# Mutating a minibinder against an Enterobacterales DUF1488 protein

A phenylalanine, at the end of a short hydrophobic run of strand, marked the binding site on the DUF1488 domain-containing protein from Enterobacterales. A loop bearing leucine, proline and tyrosine formed the rest of the surface offered to a 70-residue helical minibinder. All structures and binding effects described here were computed, and none was measured.

Target sequence: MNQSIQFPDRESWLVENKVVLFPVMIDGMLFDCQISENELIERFGNGEGILLFKKNRWDIEDEFEELVAEYELSTLHPYYSLSMAV

Starting binder: SLEEEIEELLEEIDEAIEEVAEKHPEKAEEIDNARSFLSNLERNFEDKIGSAEQIYKNAQKHYEEVKKLL

Predicted complex (target, then binder):
């Protein structure tokens, strides 16, 4: 059965953890995704996390789409993140 | 109704998380994560995002996982 995966065009910056929080809609329900400033810098070069996210949104969403297809959230990990993968 | 069952289940999950917090304060990270997942289910239910069937299914899974922390 195919999943419906869509990313709404919104995001927010979580200062305490230095992460970008953004939603994903999976089969009509919303869930959280997080990508850290360090992860953004490592992938896309030096810059502010929120700006790096906005500039590279398509590539980031493509990568998270793969996570959503392979993993389910749990009590121990209530958001999608790149650390879920290998 | 399914909505009434969801309301009851979400309340049961909240009570179970509080019981984990009382019995196992050392599991602070697990407790915080469980509350975050519950908050996500509540937002979907309250804002009428997603089907009641999907919310119920996810809530059942979460309840089983929270109970394992007891």
């Amino acid at each position: 059965m195919n999943q419906s995966i869509q990313f709404p065009d919104r995001e927010s910056w979580l200062v305490e953890n230095k992460v970008v929080l953004f939603p994903v809609m999976i089969d009509g329900m919303l869930f959280d995704c997080q990508i850290s400033e360090n992860e953004l810098i490592e992938r896309f070069g030096n810059g502010e996390g929120i700006l790096l996210f906005k500039k590279n949104r398509w590539d980031i969403e493509d990568e998270f789409e793969e996570l959503v297809a392979e993993y389910e959230l749990s009590t121990l990990h209530p958001y999608y993140s790149l650390s879920m993968a290998v | 109704s399914l909505e009434e069952e969801i309301e009851e289940l979400l309340e049961e999950i909240d009570e179970a998380i509080e019981e984990v917090a009382e019995k196992h304060p050392e599991k602070a990270e697990e407790i915080d994560n469980a509350r975050s997942f519950l908050s996500n289910l509540e937002r979907n239910f309250e804002d009428k995002i997603g089907s009641a069937e999907q919310i119920y299914k996810n809530a059942q899974k979460h309840y089983e996982e929270v109970k394992k922390l007891l």

The binder's second helix spanned target strand residues L30 to D32 and the loop around L76 and P78. Its third helix met target M29 and T75, and the connecting loop lay beside target G28. Each round mutated the working design, the best binder so far, and was judged against it.

## Round 1: S36I + N40I

S36I + N40I appeared to leave predicted affinity much higher. On the second helix, S36 had touched target P78, whereas I36 also reached Y79. I40 gave up the asparagine's hydrogen bond to the target L30 backbone but still packed against F31. Binder R43 now bonded to that backbone, and binder I49 gained target M25. Nonpolar side chains plausibly suited these ring-bearing partners, and both mutations were kept.

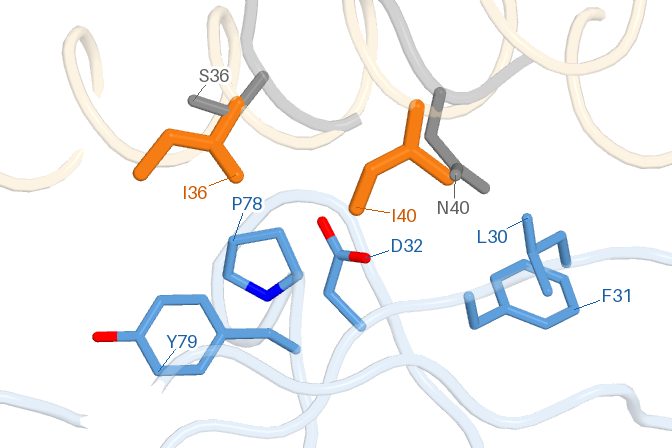
S36I and N40I near target F31, P78 and Y79, with old side chains gray, new ones orange and target residues blue. Here and below, any dashes link polar atoms that lie close in one sampled model; the discussion ignores those that don't recur across predictions.

## Round 2: E12K + F37Y

In the model, E12K + F37Y rendered the binder stickier toward the target. Position 12, on the first helix, had no lasting target contact before or after. Y37 lay against target S74 and P78, as F37 had, while binder E65 lost its hydrogen bonds to target T75. These contacts did not explain the gain. Both mutations entered the working design.

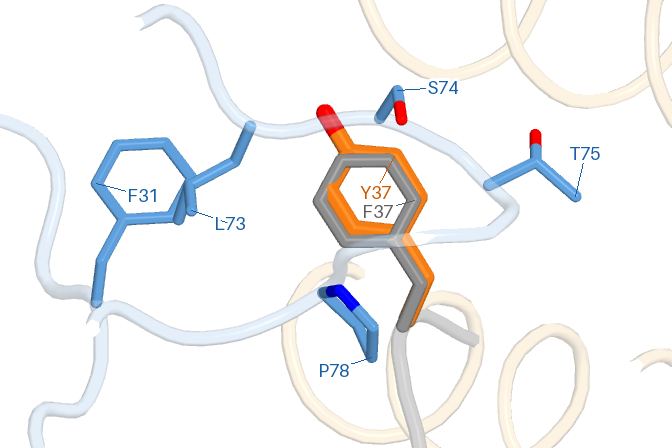
F37Y beside target L73, S74 and P78.

## Round 3: N33M + R43W

N33M + R43W was predicted to be highly unfavorable for binding and was discarded. Binder N33 had hydrogen-bonded to the target L76 backbone, while R43 had bonded to the L30 backbone and formed a salt bridge with D32. The variant could not be placed reliably, perhaps because polar anchors at both ends of the site had been replaced.

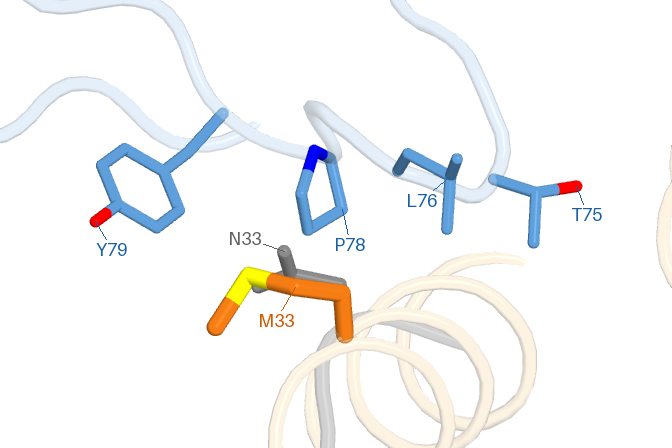
N33M near target L76 and P78.

## Round 4: E30L + Y37V

E30L + Y37V left a weaker predicted binder and was not kept. Binder position 30 moved its contact from target L76 to T75, and V37 retained target P78 but lost S74. Binder N33 also switched from L76 to T75, and Q54 lost its bond to the target D27 backbone. Valine may have been too small to preserve the fit along the loop.

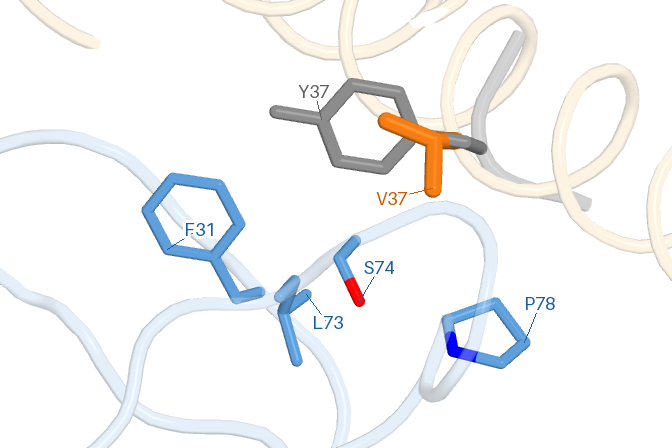
Y37V beside target L73, S74 and P78.

## Round 5: Y37N + R43K

Computed affinity seemed much lower with Y37N + R43K, which was dropped, and no dependable pose emerged. Asparagine removed the ring resting on target S74 and P78. Lysine kept the positive charge but lacked arginine's branched head, which may have been needed to engage target D32 and the L30 backbone together.

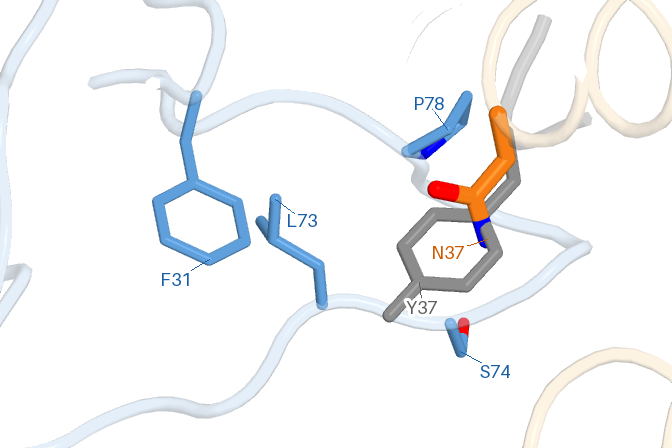
Y37N beside target S74 and P78.

## Round 6: G50F + E65R

As modelled, G50F + E65R made the binder far less sticky and was rejected. G50, in the binder's loop, had shared a backbone hydrogen bond with target G28, and E65, on the third helix, had rested on target T75. The variant's position was uncertain, but so close an approach of backbones probably left little room for a ring.

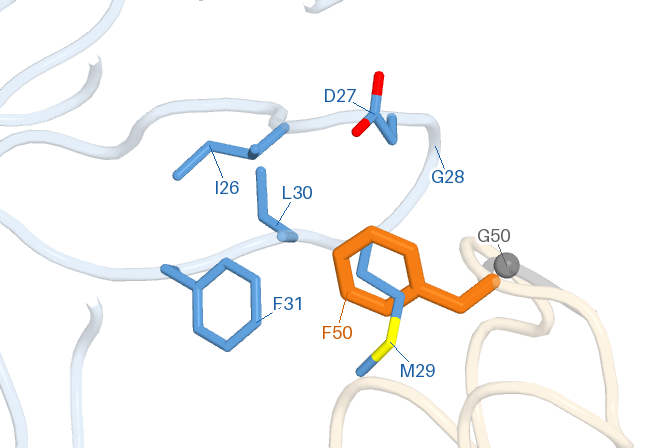
G50F, overlaid on the earlier pose, near target G28 and M29.

## Round 7: N33Y + N44L

N33Y + N44L was computed to be strongly unfavorable and was set aside. Both asparagines had combined packing with a hydrogen bond to target backbone, N33 at L76 and N44 at L30. Leucine cannot make such a side-chain bond, and tyrosine places its donor much farther out, which may explain why no convincing complex formed.

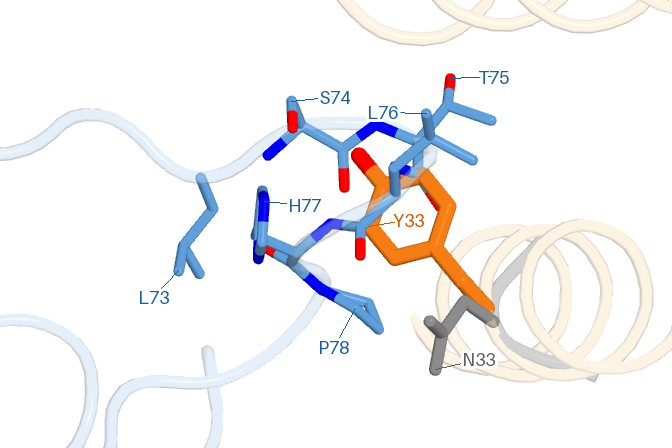
N33Y, overlaid on the earlier pose, near target L76 and P78.

## Round 8: Q54H + E65R

Q54H + E65R left the binder much weaker in prediction, without a credible pose, and was abandoned. Q54 had reached from the third helix to the target D27 backbone while lying on M29. A rigid histidine might not do both, although the charge reversal beside target T75 could equally have been responsible.

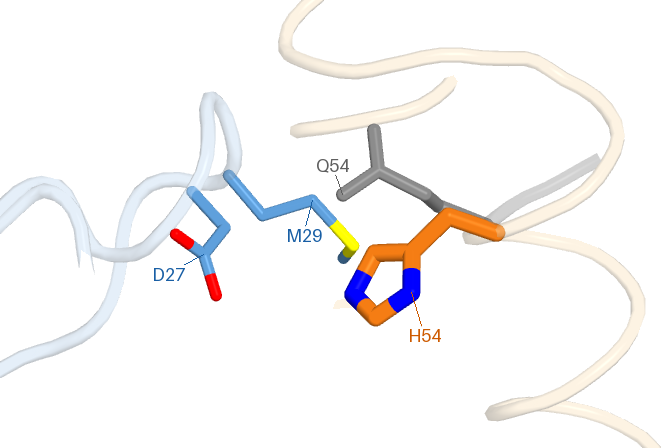
Q54H, overlaid on the earlier pose, near target D27 and M29.

## Round 9: N33D + N44I

It seemed that N33D + N44I lowered predicted affinity sharply, so the working design stood. Aspartate resembles asparagine in shape but, like isoleucine, has no side-chain hydrogen to donate. Loss of the bonds to the target L76 and L30 backbones was a plausible reason the model found no secure placement.

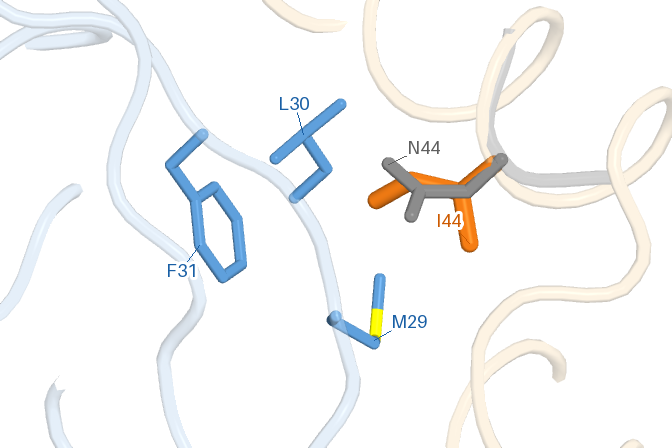
N44I, overlaid on the earlier pose, near target M29 and L30.

## Round 10: G50A + Q54K + N58Y

By prediction, G50A + Q54K + N58Y rendered the binder stickier, and all three were carried forward. A50 exchanged glycine's bond to target G28 for packing on M29. K54 preserved the contacts with the target D27 backbone and M29, and Y58 settled against target M29 and F31, which asparagine had only grazed. Binder I55 lost M29, and binder K61 lost its salt bridge to target E72. Fuller burial of the hydrophobic strand may have outweighed those losses.

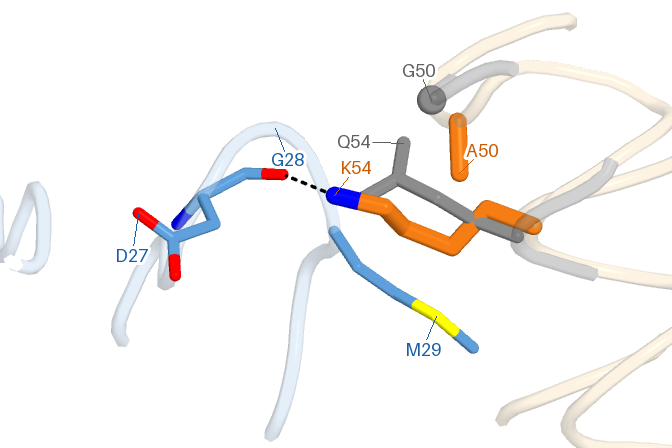
G50A and Q54K near target D27, G28 and M29.

## Round 11: A34E + I40F

A34E + I40F was expected to be very unfavorable for binding and was not retained. Binder A34 had only brushed target T75, while I40 had packed against F31. No trustworthy pose was obtained. Either larger side chain could have crowded the second helix away from the target.

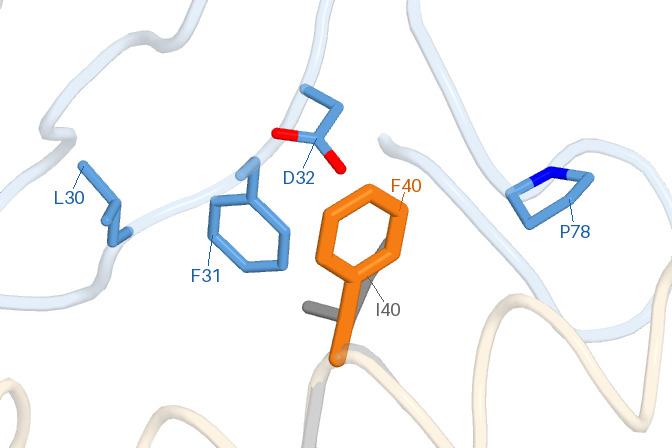
I40F, overlaid on the earlier pose, near target F31.

## Round 12: I36N + Y37F + A50I

I36N + Y37F + A50I left a far weaker modelled binder, with no settled pose, and was discarded. Phenylalanine at position 37 had been tolerated earlier. Suspicion therefore fell more on the polar N36 facing target P78 and Y79, or on the branched I50 beside target M29.

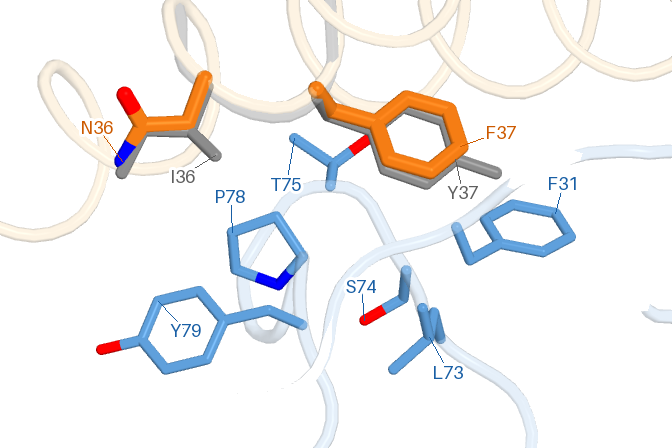
I36N and Y37F, overlaid on the earlier pose, near target S74, P78 and Y79.

## Round 13: R43N + I49L

Predicted affinity appeared to fall steeply with R43N + I49L, and neither was kept. The short, neutral N43 made no steady target contact, forfeiting the salt bridge to D32 and the interactions with L30. In the binder's loop, L49 still touched target L30 but no longer M25. The hold on the strand thus seemed loosened at both positions.

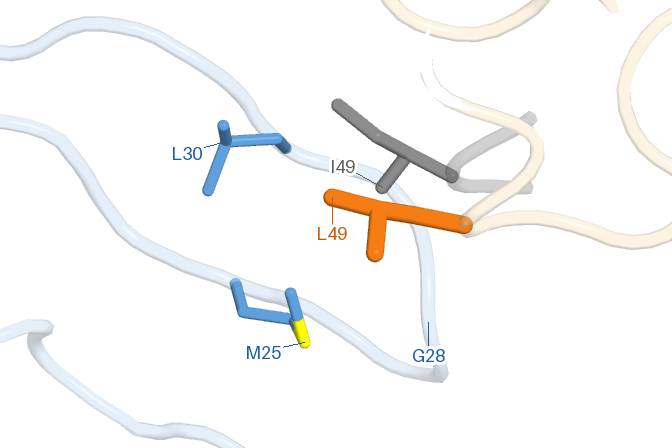
I49L near target M25 and L30.

## Round 14: I40N + A50Y

In the calculation, I40N + A50Y made the binder much less sticky and was rejected. The variant had no reliable pose. Restoring asparagine withdrew a nonpolar partner from target F31, although the starting binder had accommodated it. Tyrosine was probably too bulky for the space alanine occupied beside target M29.

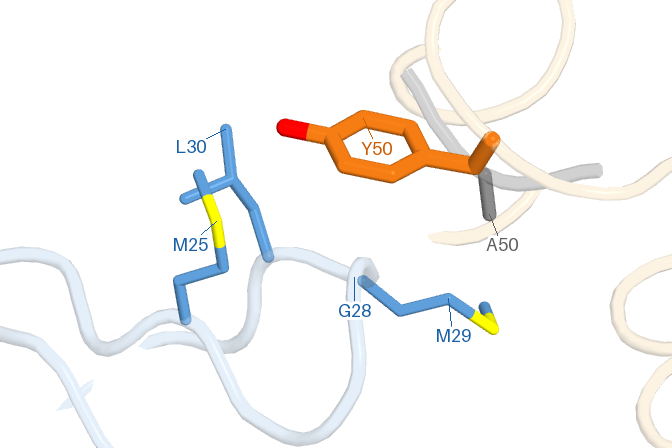
A50Y near target G28, M29 and L30.

## Round 15: Y37R + E65D

Y37R + E65D was predicted to be markedly unfavorable and was dropped. R37 left target L73, S74 and P78 to pack on L76 and bond to its backbone, while the shorter D65 lost target T75. The binder shifted, with its L41 and Y58 meeting target L76 as its E30 and N33 let go. The new contacts apparently did not compensate for the original fit.

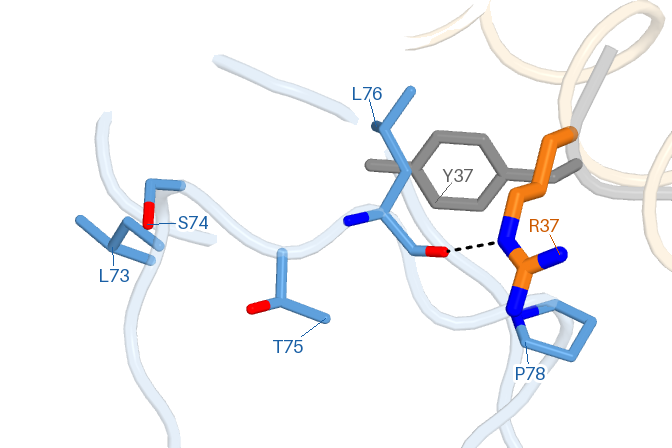
Y37R beside target S74, L76 and P78.

## Round 16: N44H + I49M

N44H + I49M left the computed binder far weaker and was set aside. Histidine can donate a hydrogen bond, but its ring may not have fitted where N44 met target M29 and L30. Methionine replaced a compact contact on target M25 and L30 with a flexible chain. The pose was too uncertain to separate these effects.

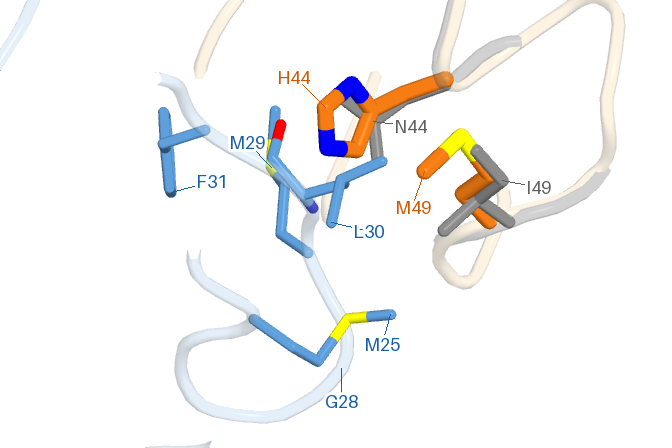
N44H and I49M, overlaid on the earlier pose, near target M25, M29 and L30.

## Round 17: A34Q + I49V + E65R

A34Q + I49V + E65R seemed to leave modelled affinity much lower and was not adopted. Glutamine and arginine added bulk near target T75, while valine shortened the side chain that had spanned target M25 and L30. Without a dependable pose, the cause remained unresolved.

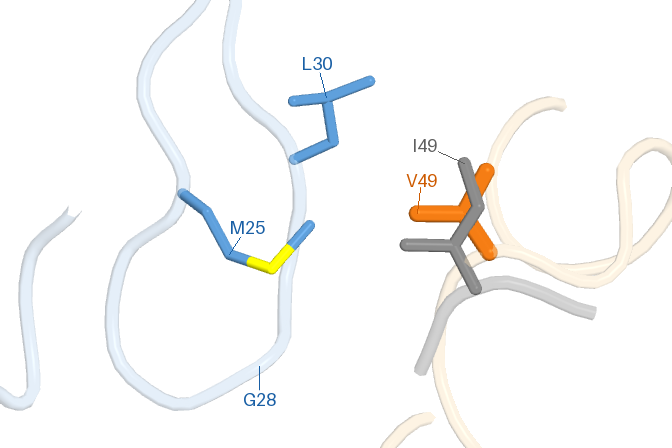
I49V near target M25 and L30.

## The final design and the target's preferences

The best design was that of round 10, carrying E12K + S36I + F37Y + N40I + G50A + Q54K + N58Y. It had a confidently modelled interface and was predicted to bind far better than the starting binder.

Final binder: SLEEEIEELLEKIDEAIEEVAEKHPEKAEEIDNARIYLSILERNFEDKIASAEKIYKYAQKHYEEVKKLL

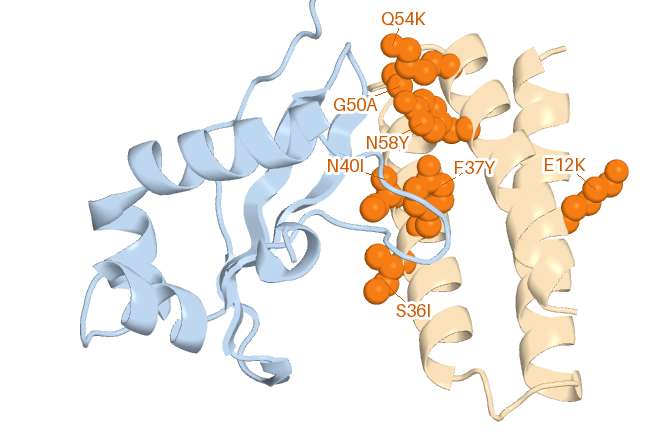
The final complex, with the target pale blue, the binder pale orange and mutated side chains as orange spheres.

Because mutations always came in combination, preferences at single positions remained inferences. The predictions favored nonpolar cover for the target's exposed hydrophobic residues: binder I36 on P78 and Y79, I40 on F31, I49 on M25 and L30, and Y58 on M29 and F31. An aromatic ring at binder position 37 suited the target loop around P78.

They also favored precise polar anchors, with binder N33 and N44 bonded to the target L76 and L30 backbones, R43 paired with target D32, and a long donor such as K54 reaching the target D27 backbone. Binder E30 and L69 on target L76, and H62 and E65 on target T75, completed the interface. The changes to avoid, on these predictions, were replacing N33, R43, N44, I49 or E65, removing the ring at position 37, introducing one at 40, and exceeding alanine's size at 34 or 50.